# Substitutions in a minibinder against ATP synthase subunit delta

The target is ATP synthase subunit delta from Mesomycoplasma hyopneumoniae.

Target sequence: MYLYKKNYYGYAESLLDISISENNVEKYINDCFFILSIIQNNQVLILLFKSHFVGKQEKFNIIDKIFSAKIEKILVNFLKVIAKNNLFLHYKQILLKYIKLANSHLSQTWGEIETAFPISSVMTSSFESILSKKLGKKVHLRHKINSKLISGIRIIVDNQIFENSLFSELKLLKQNLKKHLITKNDL

Starting binder sequence: DDDDDDDSSYEEMAEELGKEMGIDPMSILIAVLALKIFKKNPEEFKEFYKAVKKQYKKLKKEIEESGDDSSDESKEQLKVLEVLLKVMN

In silico complex, binder last:
Amino acid sequence: MYLYKKNYYGYAESLLDISISENNVEKYINDCFFILSIIQNNQVLILLFKSHFVGKQEKFNIIDKIFSAKIEKILVNFLKVIAKNNLFLHYKQILLKYIKLANSHLSQTWGEIETAFPISSVMTSSFESILSKKLGKKVHLRHKINSKLISGIRIIVDNQIFENSLFSELKLLKQNLKKHLITKNDL
Amino acid sequence: DDDDDDDSSYEEMAEELGKEMGIDPMSILIAVLALKIFKKNPEEFKEFYKAVKKQYKKLKKEIEESGDDSSDESKEQLKVLEVLLKVMN
Repeated sequence: MYLYKKNYYGYAESLLDISISENNVEKYINDCFFILSIIQNNQVLILLFKSHFVGKQEKFNIIDKIFSAKIEKILVNFLKVIAKNNLFLHYKQILLKYIKLANSHLSQTWGEIETAFPISSVMTSSFESILSKKLGKKVHLRHKINSKLISGIRIIVDNQIFENSLFSELKLLKQNLKKHLITKNDL
Repeated sequence: DDDDDDDSSYEEMAEELGKEMGIDPMSILIAVLALKIFKKNPEEFKEFYKAVKKQYKKLKKEIEESGDDSSDESKEQLKVLEVLLKVMN
């Protein structure tokens, strides 16, 4: 019976936020695979957590006995929250969703820098460095010339658009970029 | 009732048979925990037995249909279910 088929994905998103804030995303991925393996290989755990005979404190004790020495403490508490909210039967969907989100976060983010004029690879790398620091993940930019671009520079990354330099570092770099570009009349 | 011999024999049999069959220590622990908890109530123990038997038949059929493509995890789970069925029967 499906009561709320996507509500449990919010738990995966919350776990991702925690793992990012701790800079520990990869460890949480590995721990999620360990949890999945243990439960998949021991389906009687599902019977234990389904049972109304087994009280919530006893379910917490079971989680501690199996996992407390093996995974991050926050993940132990996460499993207890799932069990408390009667979501343990959705453990697989929740943990697989976390792994998918976490792998996407750890991969390089591709974006695009549009300029009305050519720029050097050194300048592109400078934009990449500033954006990587701002966004907390590695950014790669494809350069594209757009002669109709009124702002002169547009950057599209992570579904965000940066136009007219919203960062102090980008503003300074934009100014330096204009200094390096000499109009044809000045040549 | 208060028959202490029955109270401990399931866990001991599962631990011994599981080790003999080369079952992972974590899987043995979980099987022992399930036996310890469900044996406290005869009706819950009966329902547990029925659920384990259903899981065993389903998994055995799936492994037979998959042949060489069946996973090591599925084969390990079948061993755990077999241990539980043998000690509860």

All structures and effects on binding here are computed, so they are presumably sensible estimates but are not measurements.

## p.Leu81Tyr

Does p.Leu81Tyr retain, exceed or fall short of the binding of the starting sequence?

Prediction: It exceeds it.

In binder helix 4, Leu81 only grazes target Val44, whereas tyrosine rests against it. Binder Ile30 also gains contact with that valine. The larger ring probably helps cover this hydrophobic spot. The variant becomes the parent sequence, on which further substitutions are made.

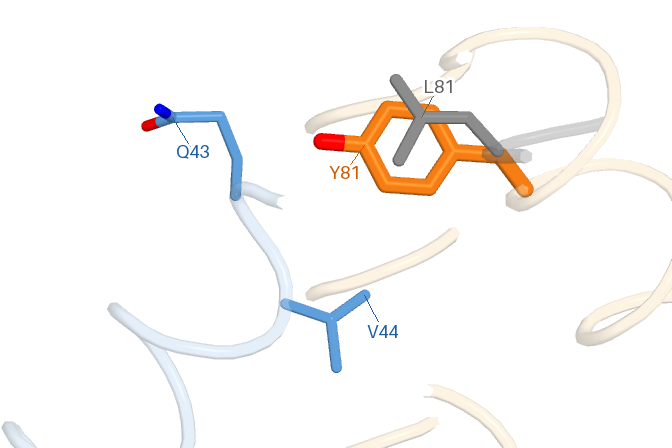
The p.Leu81Tyr site, with the old side chain gray, the new one orange, and target Gln43 and Val44 blue. Dashes in these pictures mark polar contacts in a single prediction; some don't hold up in repeat predictions, and the text doesn't count them.

## p.Ile30Leu, p.Leu33Ile, p.Ile37Val and p.Lys40Glu

How would you characterise the impact of these substitutions on the bound state?

Prediction: It is greatly destabilised.

In helix 2 of the parent sequence, Ile30 meets target Asn42, Val44, Leu45 and Ile66. Binder Leu33 meets target Lys65, binder Ile37 meets target Glu58 and Ile62, and binder Lys40 skims target Phe53. The variant cannot be placed reliably, so its contacts are unknown. Altered hydrophobic shapes or the reversed charge could be responsible.

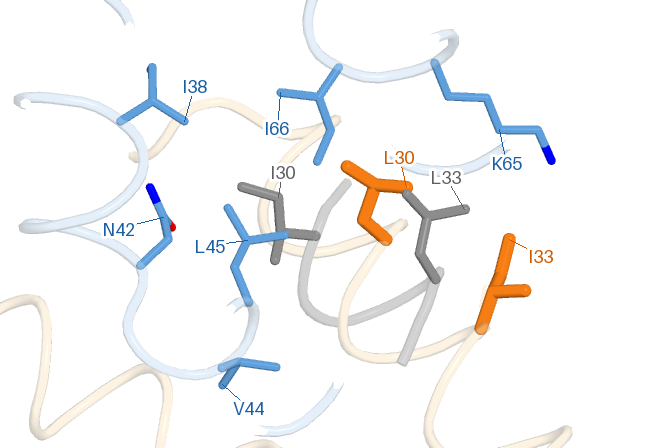
The p.Ile30Leu and p.Leu33Ile sites, overlaid on the parent pose near target Asn42, Val44, Leu45, Lys65 and Ile66.

## p.Ile30Gln and p.Leu33Arg

Should p.Ile30Gln with p.Leu33Arg be considered a gain-of-binding variant?

Prediction: No, it loses binding heavily.

Again no dependable pose emerges. Glutamine puts a polar group where binder Ile30 meets mostly hydrophobic residues, and arginine brings positive charge near target Lys65. Either could be costly.

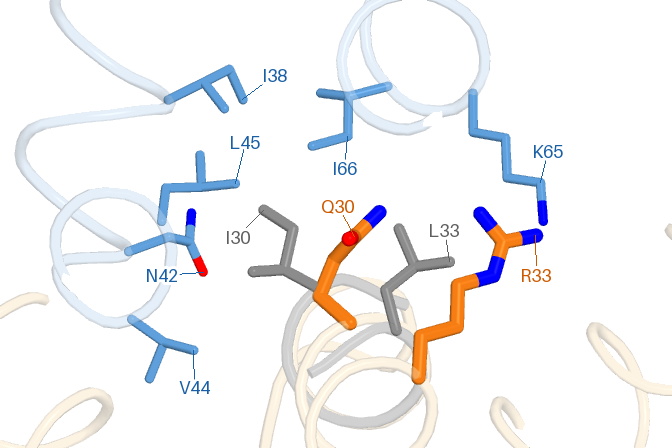
The p.Ile30Gln and p.Leu33Arg sites, overlaid on the parent pose near target Val44, Leu45, Lys65 and Ile66.

## p.Ala34Gly and p.Gln77Gly

How would you summarise the binding consequence of p.Ala34Gly with p.Gln77Gly?

Prediction: Greatly reduced binding.

Ala34 in binder helix 2 sits against target Leu48, while Gln77 in binder helix 4 hydrogen-bonds to the backbone of target Asn42 and Gln43. The variant's placement is uncertain, but glycine removes both side chains and may also loosen the helices.

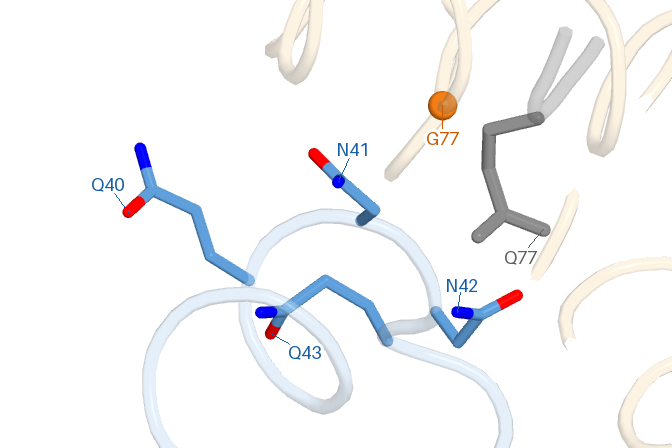
The p.Gln77Gly site with target Gln40, Asn41, Asn42 and Gln43.

## p.Gln77Leu

Does p.Gln77Leu retain, exceed or fall short of the binding of the parent sequence?

Prediction: It falls short.

Leucine's side chain cannot make the hydrogen bonds that binder Gln77 offers the target backbone, and it only brushes target Asn41 and Gln43. Because leucine suits helices well, the missing amide is the likelier cause of the loss.

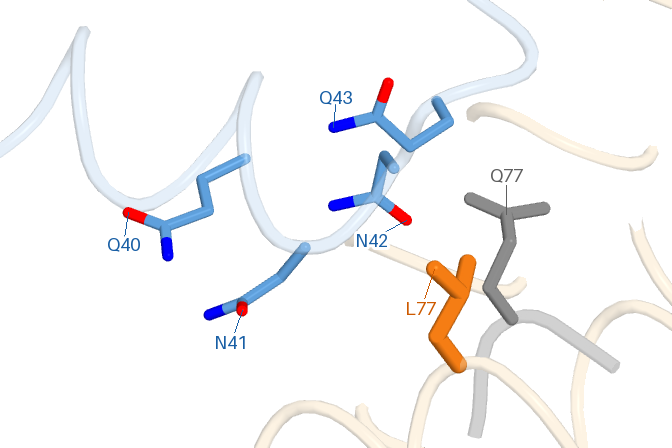
The p.Gln77Leu site with target Gln40, Asn41, Asn42 and Gln43.

## p.Met26Ile and p.Glu73Ser

What is the impact of p.Met26Ile with p.Glu73Ser on the bound state?

Prediction: It is stabilised.

In binder helix 2, Met26 touches target Ile38 and Ile66, while isoleucine keeps only the former. In helix 4, serine replaces glutamate's simple contact with target Asn41 with a hydrogen bond. Either that bond or the more compact hydrophobic residue may help. Both substitutions join the parent sequence.

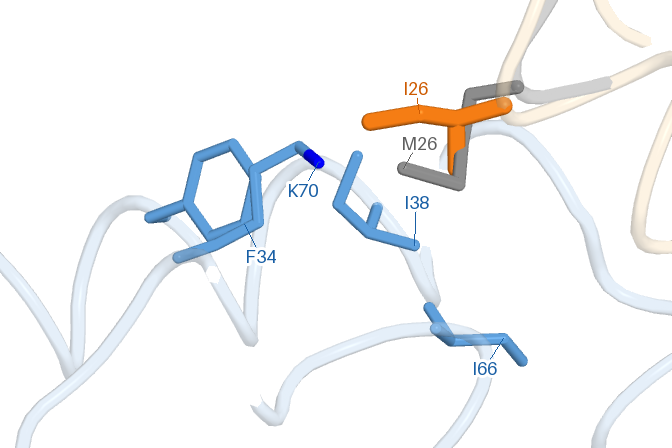
The p.Met26Ile site with target Phe34, Ile38, Ile66 and Lys70.

## p.Leu29Phe, p.Ile37Val, p.Phe38Leu and p.Asn41Arg

Should this combination be considered a gain-of-binding variant?

Prediction: No, it loses binding by a wide margin.

Phe38 in binder helix 2 spans target Leu48, Ser51, Phe53 and Val54, but leucine reaches only Leu48. Valine at binder position 37 trades target Leu48 and Phe53 for Val54. Arginine, replacing the binder's loop residue Asn41, leaves target Phe53 for a salt bridge with Glu58, and binder Phe29 adds contact with target Lys65. Uncovering target Phe53 plausibly outweighs these gains, although no single substitution can be blamed.

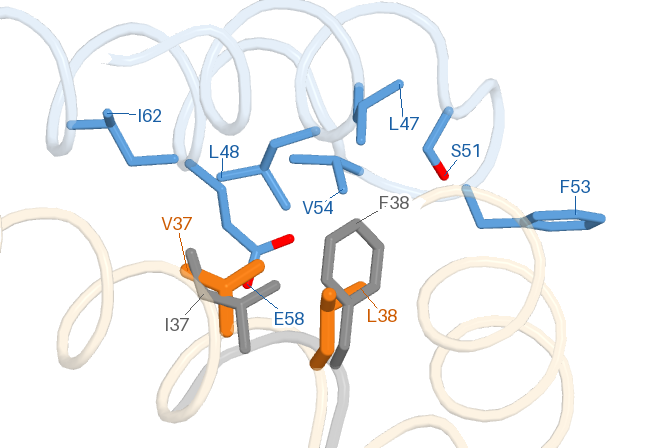
The p.Ile37Val and p.Phe38Leu sites with target Leu48, Ser51, Phe53, Val54 and Ile62.

## p.Ile26Phe

What is the binding consequence of p.Ile26Phe?

Prediction: Sharply reduced binding.

Binder Ile26 contacts target Ile38, and phenylalanine additionally reaches target Ile66 and Lys70, so the contacts alone do not explain the loss. Perhaps the rigid ring is too bulky for the helix to settle well.

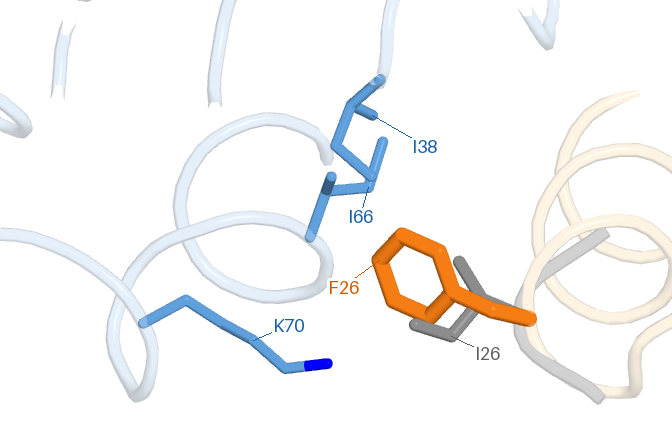
The p.Ile26Phe site near target Ile38, Ile66 and Lys70, with the parent binder overlaid on the new pose.

## p.Ile26Phe, p.Ser27Thr, p.Leu29Gln and p.Lys40Arg

Does this variant retain, exceed or fall short of the binding of the parent sequence?

Prediction: It falls far short.

Along binder helix 2, Thr27 loses serine's hydrogen bond to target Asn42, Gln29 loses leucine's contact with target Ile66, and Arg40 preserves the salt bridge that lysine now makes with target Glu58. Binder Phe26 lies against target Ile38 and Ile66. Since it is damaging by itself, the cost of the others is unclear.

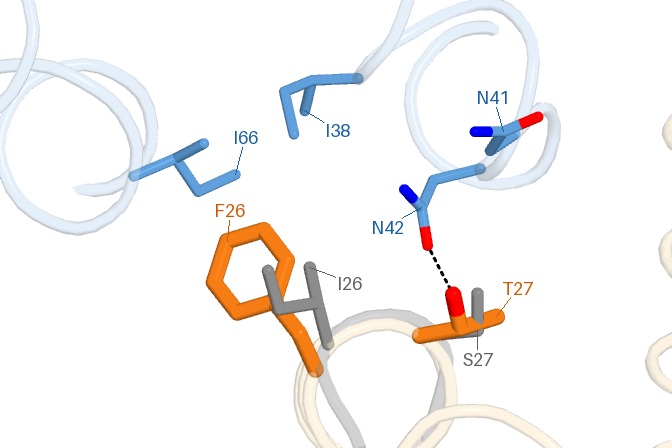
The p.Ile26Phe and p.Ser27Thr sites near target Ile38, Asn41, Asn42 and Ile66, with the parent binder overlaid on the new pose.

## p.Ser66Leu

How would you characterise the impact of p.Ser66Leu on the bound state?

Prediction: It is essentially unaltered.

Neither residue at this position in binder helix 3 makes lasting contact with the target, which probably explains the indifference. The parent sequence keeps serine.

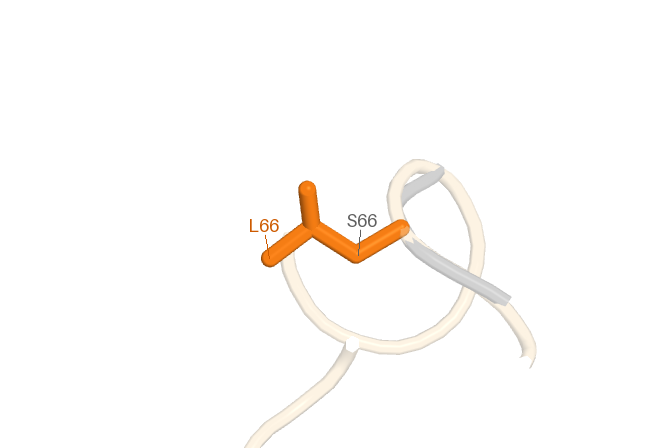
The p.Ser66Leu site, with the parent binder overlaid on the new pose and no target residue near enough to draw.

## p.Glu44Asp

Should p.Glu44Asp be considered a gain-of-binding variant?

Prediction: No, it loses a great deal of binding.

Both acids touch target Phe53 from binder helix 3. Elsewhere, binder Ile37 loses target Phe53, and binder Gln77 no longer nestles against target Asn42. The charge is unchanged, so aspartate's shorter reach or poorer fit in helices may be shifting the interface.

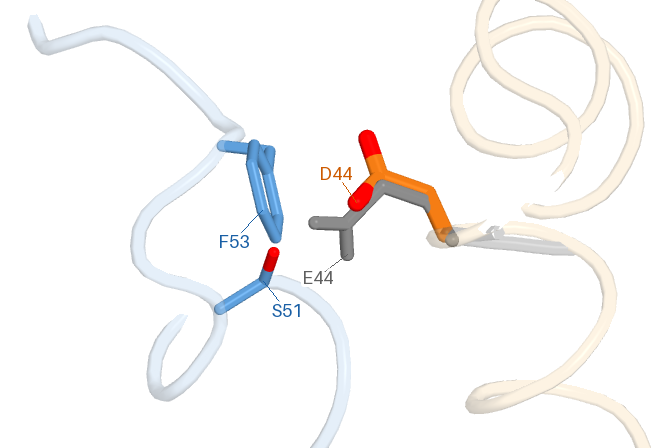
The p.Glu44Asp site with target Ser51 and Phe53.

## p.Leu29Phe, p.Ile37Val, p.Lys40Glu and p.Ala51Tyr

How would you summarise the binding consequence of these substitutions?

Prediction: Strongly reduced binding.

Binder Val37 loses isoleucine's contacts with target Phe53 and Ile62, and binder Glu40 gives up the salt bridge to target Glu58. Binder Phe29 adds target Lys65, while Tyr51 in binder helix 3 touches target Leu47 as alanine does. Thinner hydrophobic cover and repulsion between the acids are plausible causes, but cannot be separated.

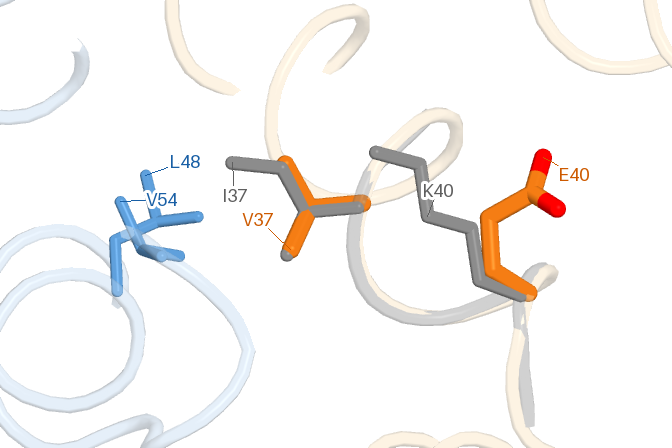
The p.Ile37Val and p.Lys40Glu sites near target Leu48 and Val54, with the parent binder overlaid on the new pose.

## p.Glu43Lys, p.Ala51Glu, p.Glu76Asn and p.Gln77Asn

Does this variant retain, exceed or fall short of the binding of the parent sequence?

Prediction: It exceeds it.

In binder helix 4, Asn76 hydrogen-bonds to the backbone of target Asn41, where glutamate has no stable contact. Binder Asn77 keeps glutamine's bonds to the backbone of target Asn42 and Gln43 and extends them to Gln40. Binder position 51 still touches target Leu47, and binder position 43 stays out of steady contact.

Nearby, binder Ser73 swaps its hydrogen bond for close contact with target Gln40 and Asn41, and binder Leu84 takes over from Ile30 against target Val44. Short amides seem well matched to this stretch of backbone, though the credit belongs to the whole set, which enters the parent sequence.

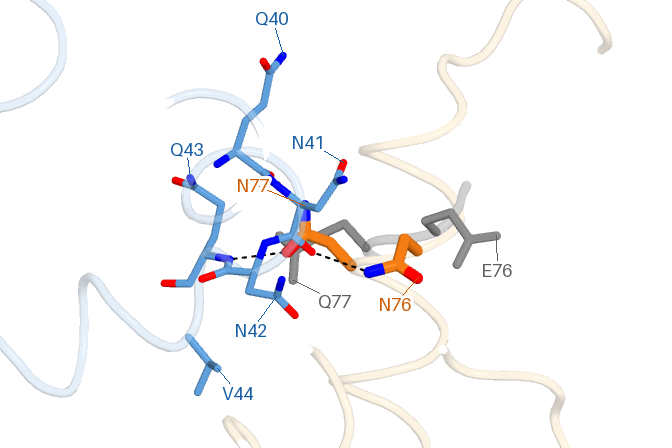
The p.Gln77Asn and p.Glu76Asn sites with target Gln40 through Val44.

## p.Ala34Met and p.Asn41Pro

What is the impact of p.Ala34Met with p.Asn41Pro on the bound state?

Prediction: It is severely destabilised.

In the parent sequence, Ala34 meets target Leu48 and the loop residue Asn41 meets target Phe53. Methionine may crowd the first site and proline may distort the loop, but without a trustworthy pose both ideas are conjecture.

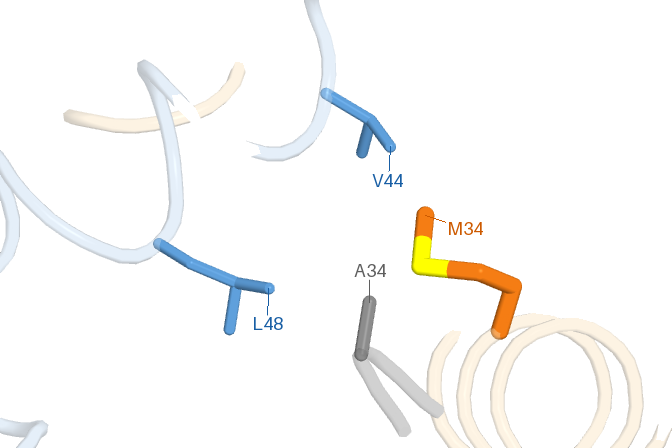
The p.Ala34Met site, overlaid on the parent pose near target Val44 and Leu48.

## p.Leu33Met and p.Lys40Ala

Should p.Leu33Met with p.Lys40Ala be considered a gain-of-binding variant?

Prediction: No, the effect is roughly neutral.

Binder Met33 keeps leucine's contact with target Lys65 and adds Ile62 and Ile66, while binder Ala40 forfeits the salt bridge to target Glu58. Binder Lys36 also no longer lies near the like charge of target Lys65. Gains and losses may cancel, or each may be small. Neither substitution is kept.

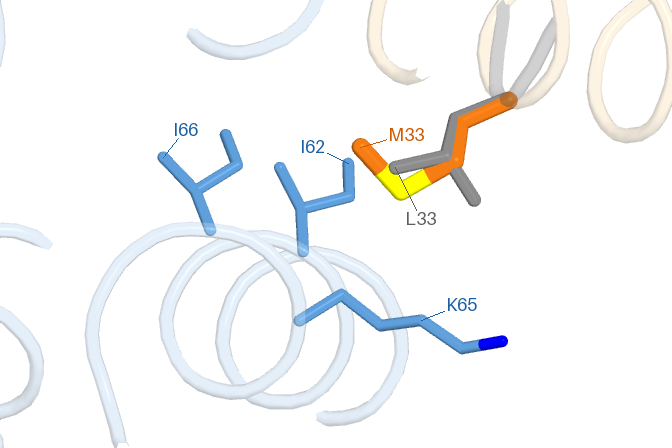
The p.Leu33Met site near target Ile62, Lys65 and Ile66, with the parent binder overlaid on the new pose.

## p.Ser27Gln, p.Ile37Leu, p.Asn76Val and p.Asn77Tyr

What is the binding consequence of this combination?

Prediction: Greatly reduced binding.

In the parent sequence, Ser27, Asn76 and Asn77 all hydrogen-bond to the target, and Ile37 fits against target Phe53, Glu58 and Ile62. The variant has no reliable placement. Disrupted hydrogen bonding is a reasonable suspicion, though leucine's different branching could also matter.

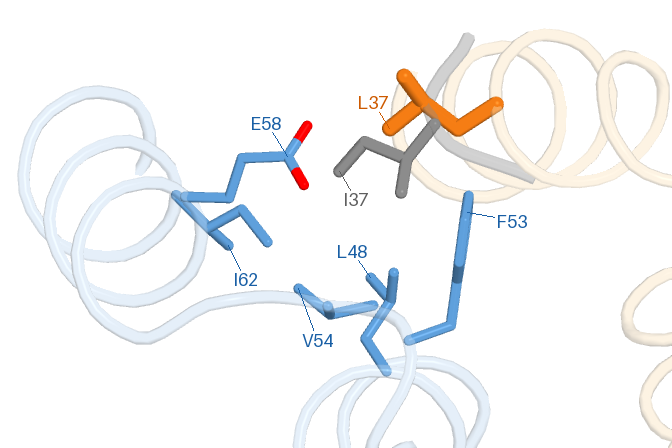
The p.Ile37Leu site, overlaid on the parent pose near target Leu48, Phe53, Val54, Glu58 and Ile62.

## The resulting design

The best design carries p.Met26Ile, p.Glu43Lys, p.Ala51Glu, p.Glu73Ser, p.Glu76Asn, p.Gln77Asn and p.Leu81Tyr. Its interface is modelled with confidence, and it is predicted to bind far better than the starting sequence.

Final sequence: DDDDDDDSSYEEMAEELGKEMGIDPISILIAVLALKIFKKNPKEFKEFYKEVKKQYKKLKKEIEESGDDSSDSSKNNLKVYEVLLKVMN

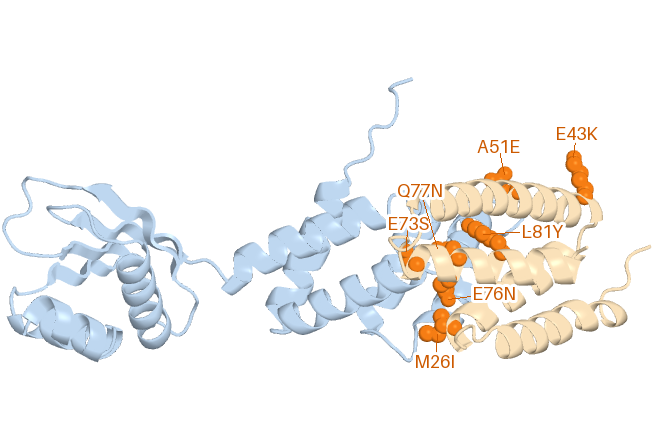
The whole final complex, with the target pale blue, the binder pale orange and side chains that differ from the start as orange spheres.

## What this target wants from a binder

The predictions favor a closely fitted hydrophobic face on binder helix 2: compact Ile26 against target Ile38, Ile30 against target Leu45 and Ile66, and small Ala34 against target Leu48. Binder Ile37, Phe38, Asn41 and Glu44 gather around target Phe53. Support for most of these residues comes from combined substitutions, so their individual importance is uncertain.

They also favor polar partners for target Gln40 through Gln43, particularly an amide at binder position 77, accompanied by binder Ser27, Ser73 and Asn76. Hydrophobic binder Phe48 and Leu84 cover target Val44. Tyrosine is preferred to leucine at binder position 81, although it is not among the final contacts. The salt bridge from binder Lys40 appears dispensable, at least alongside Met33.

The clearest binder changes to avoid are phenylalanine at 26, aspartate at 44 and leucine at 77, each predicted to weaken binding on its own. Combinations that replace binder Ile30, Ala34 or Ile37 also fare badly, even when the new side chain is chemically similar.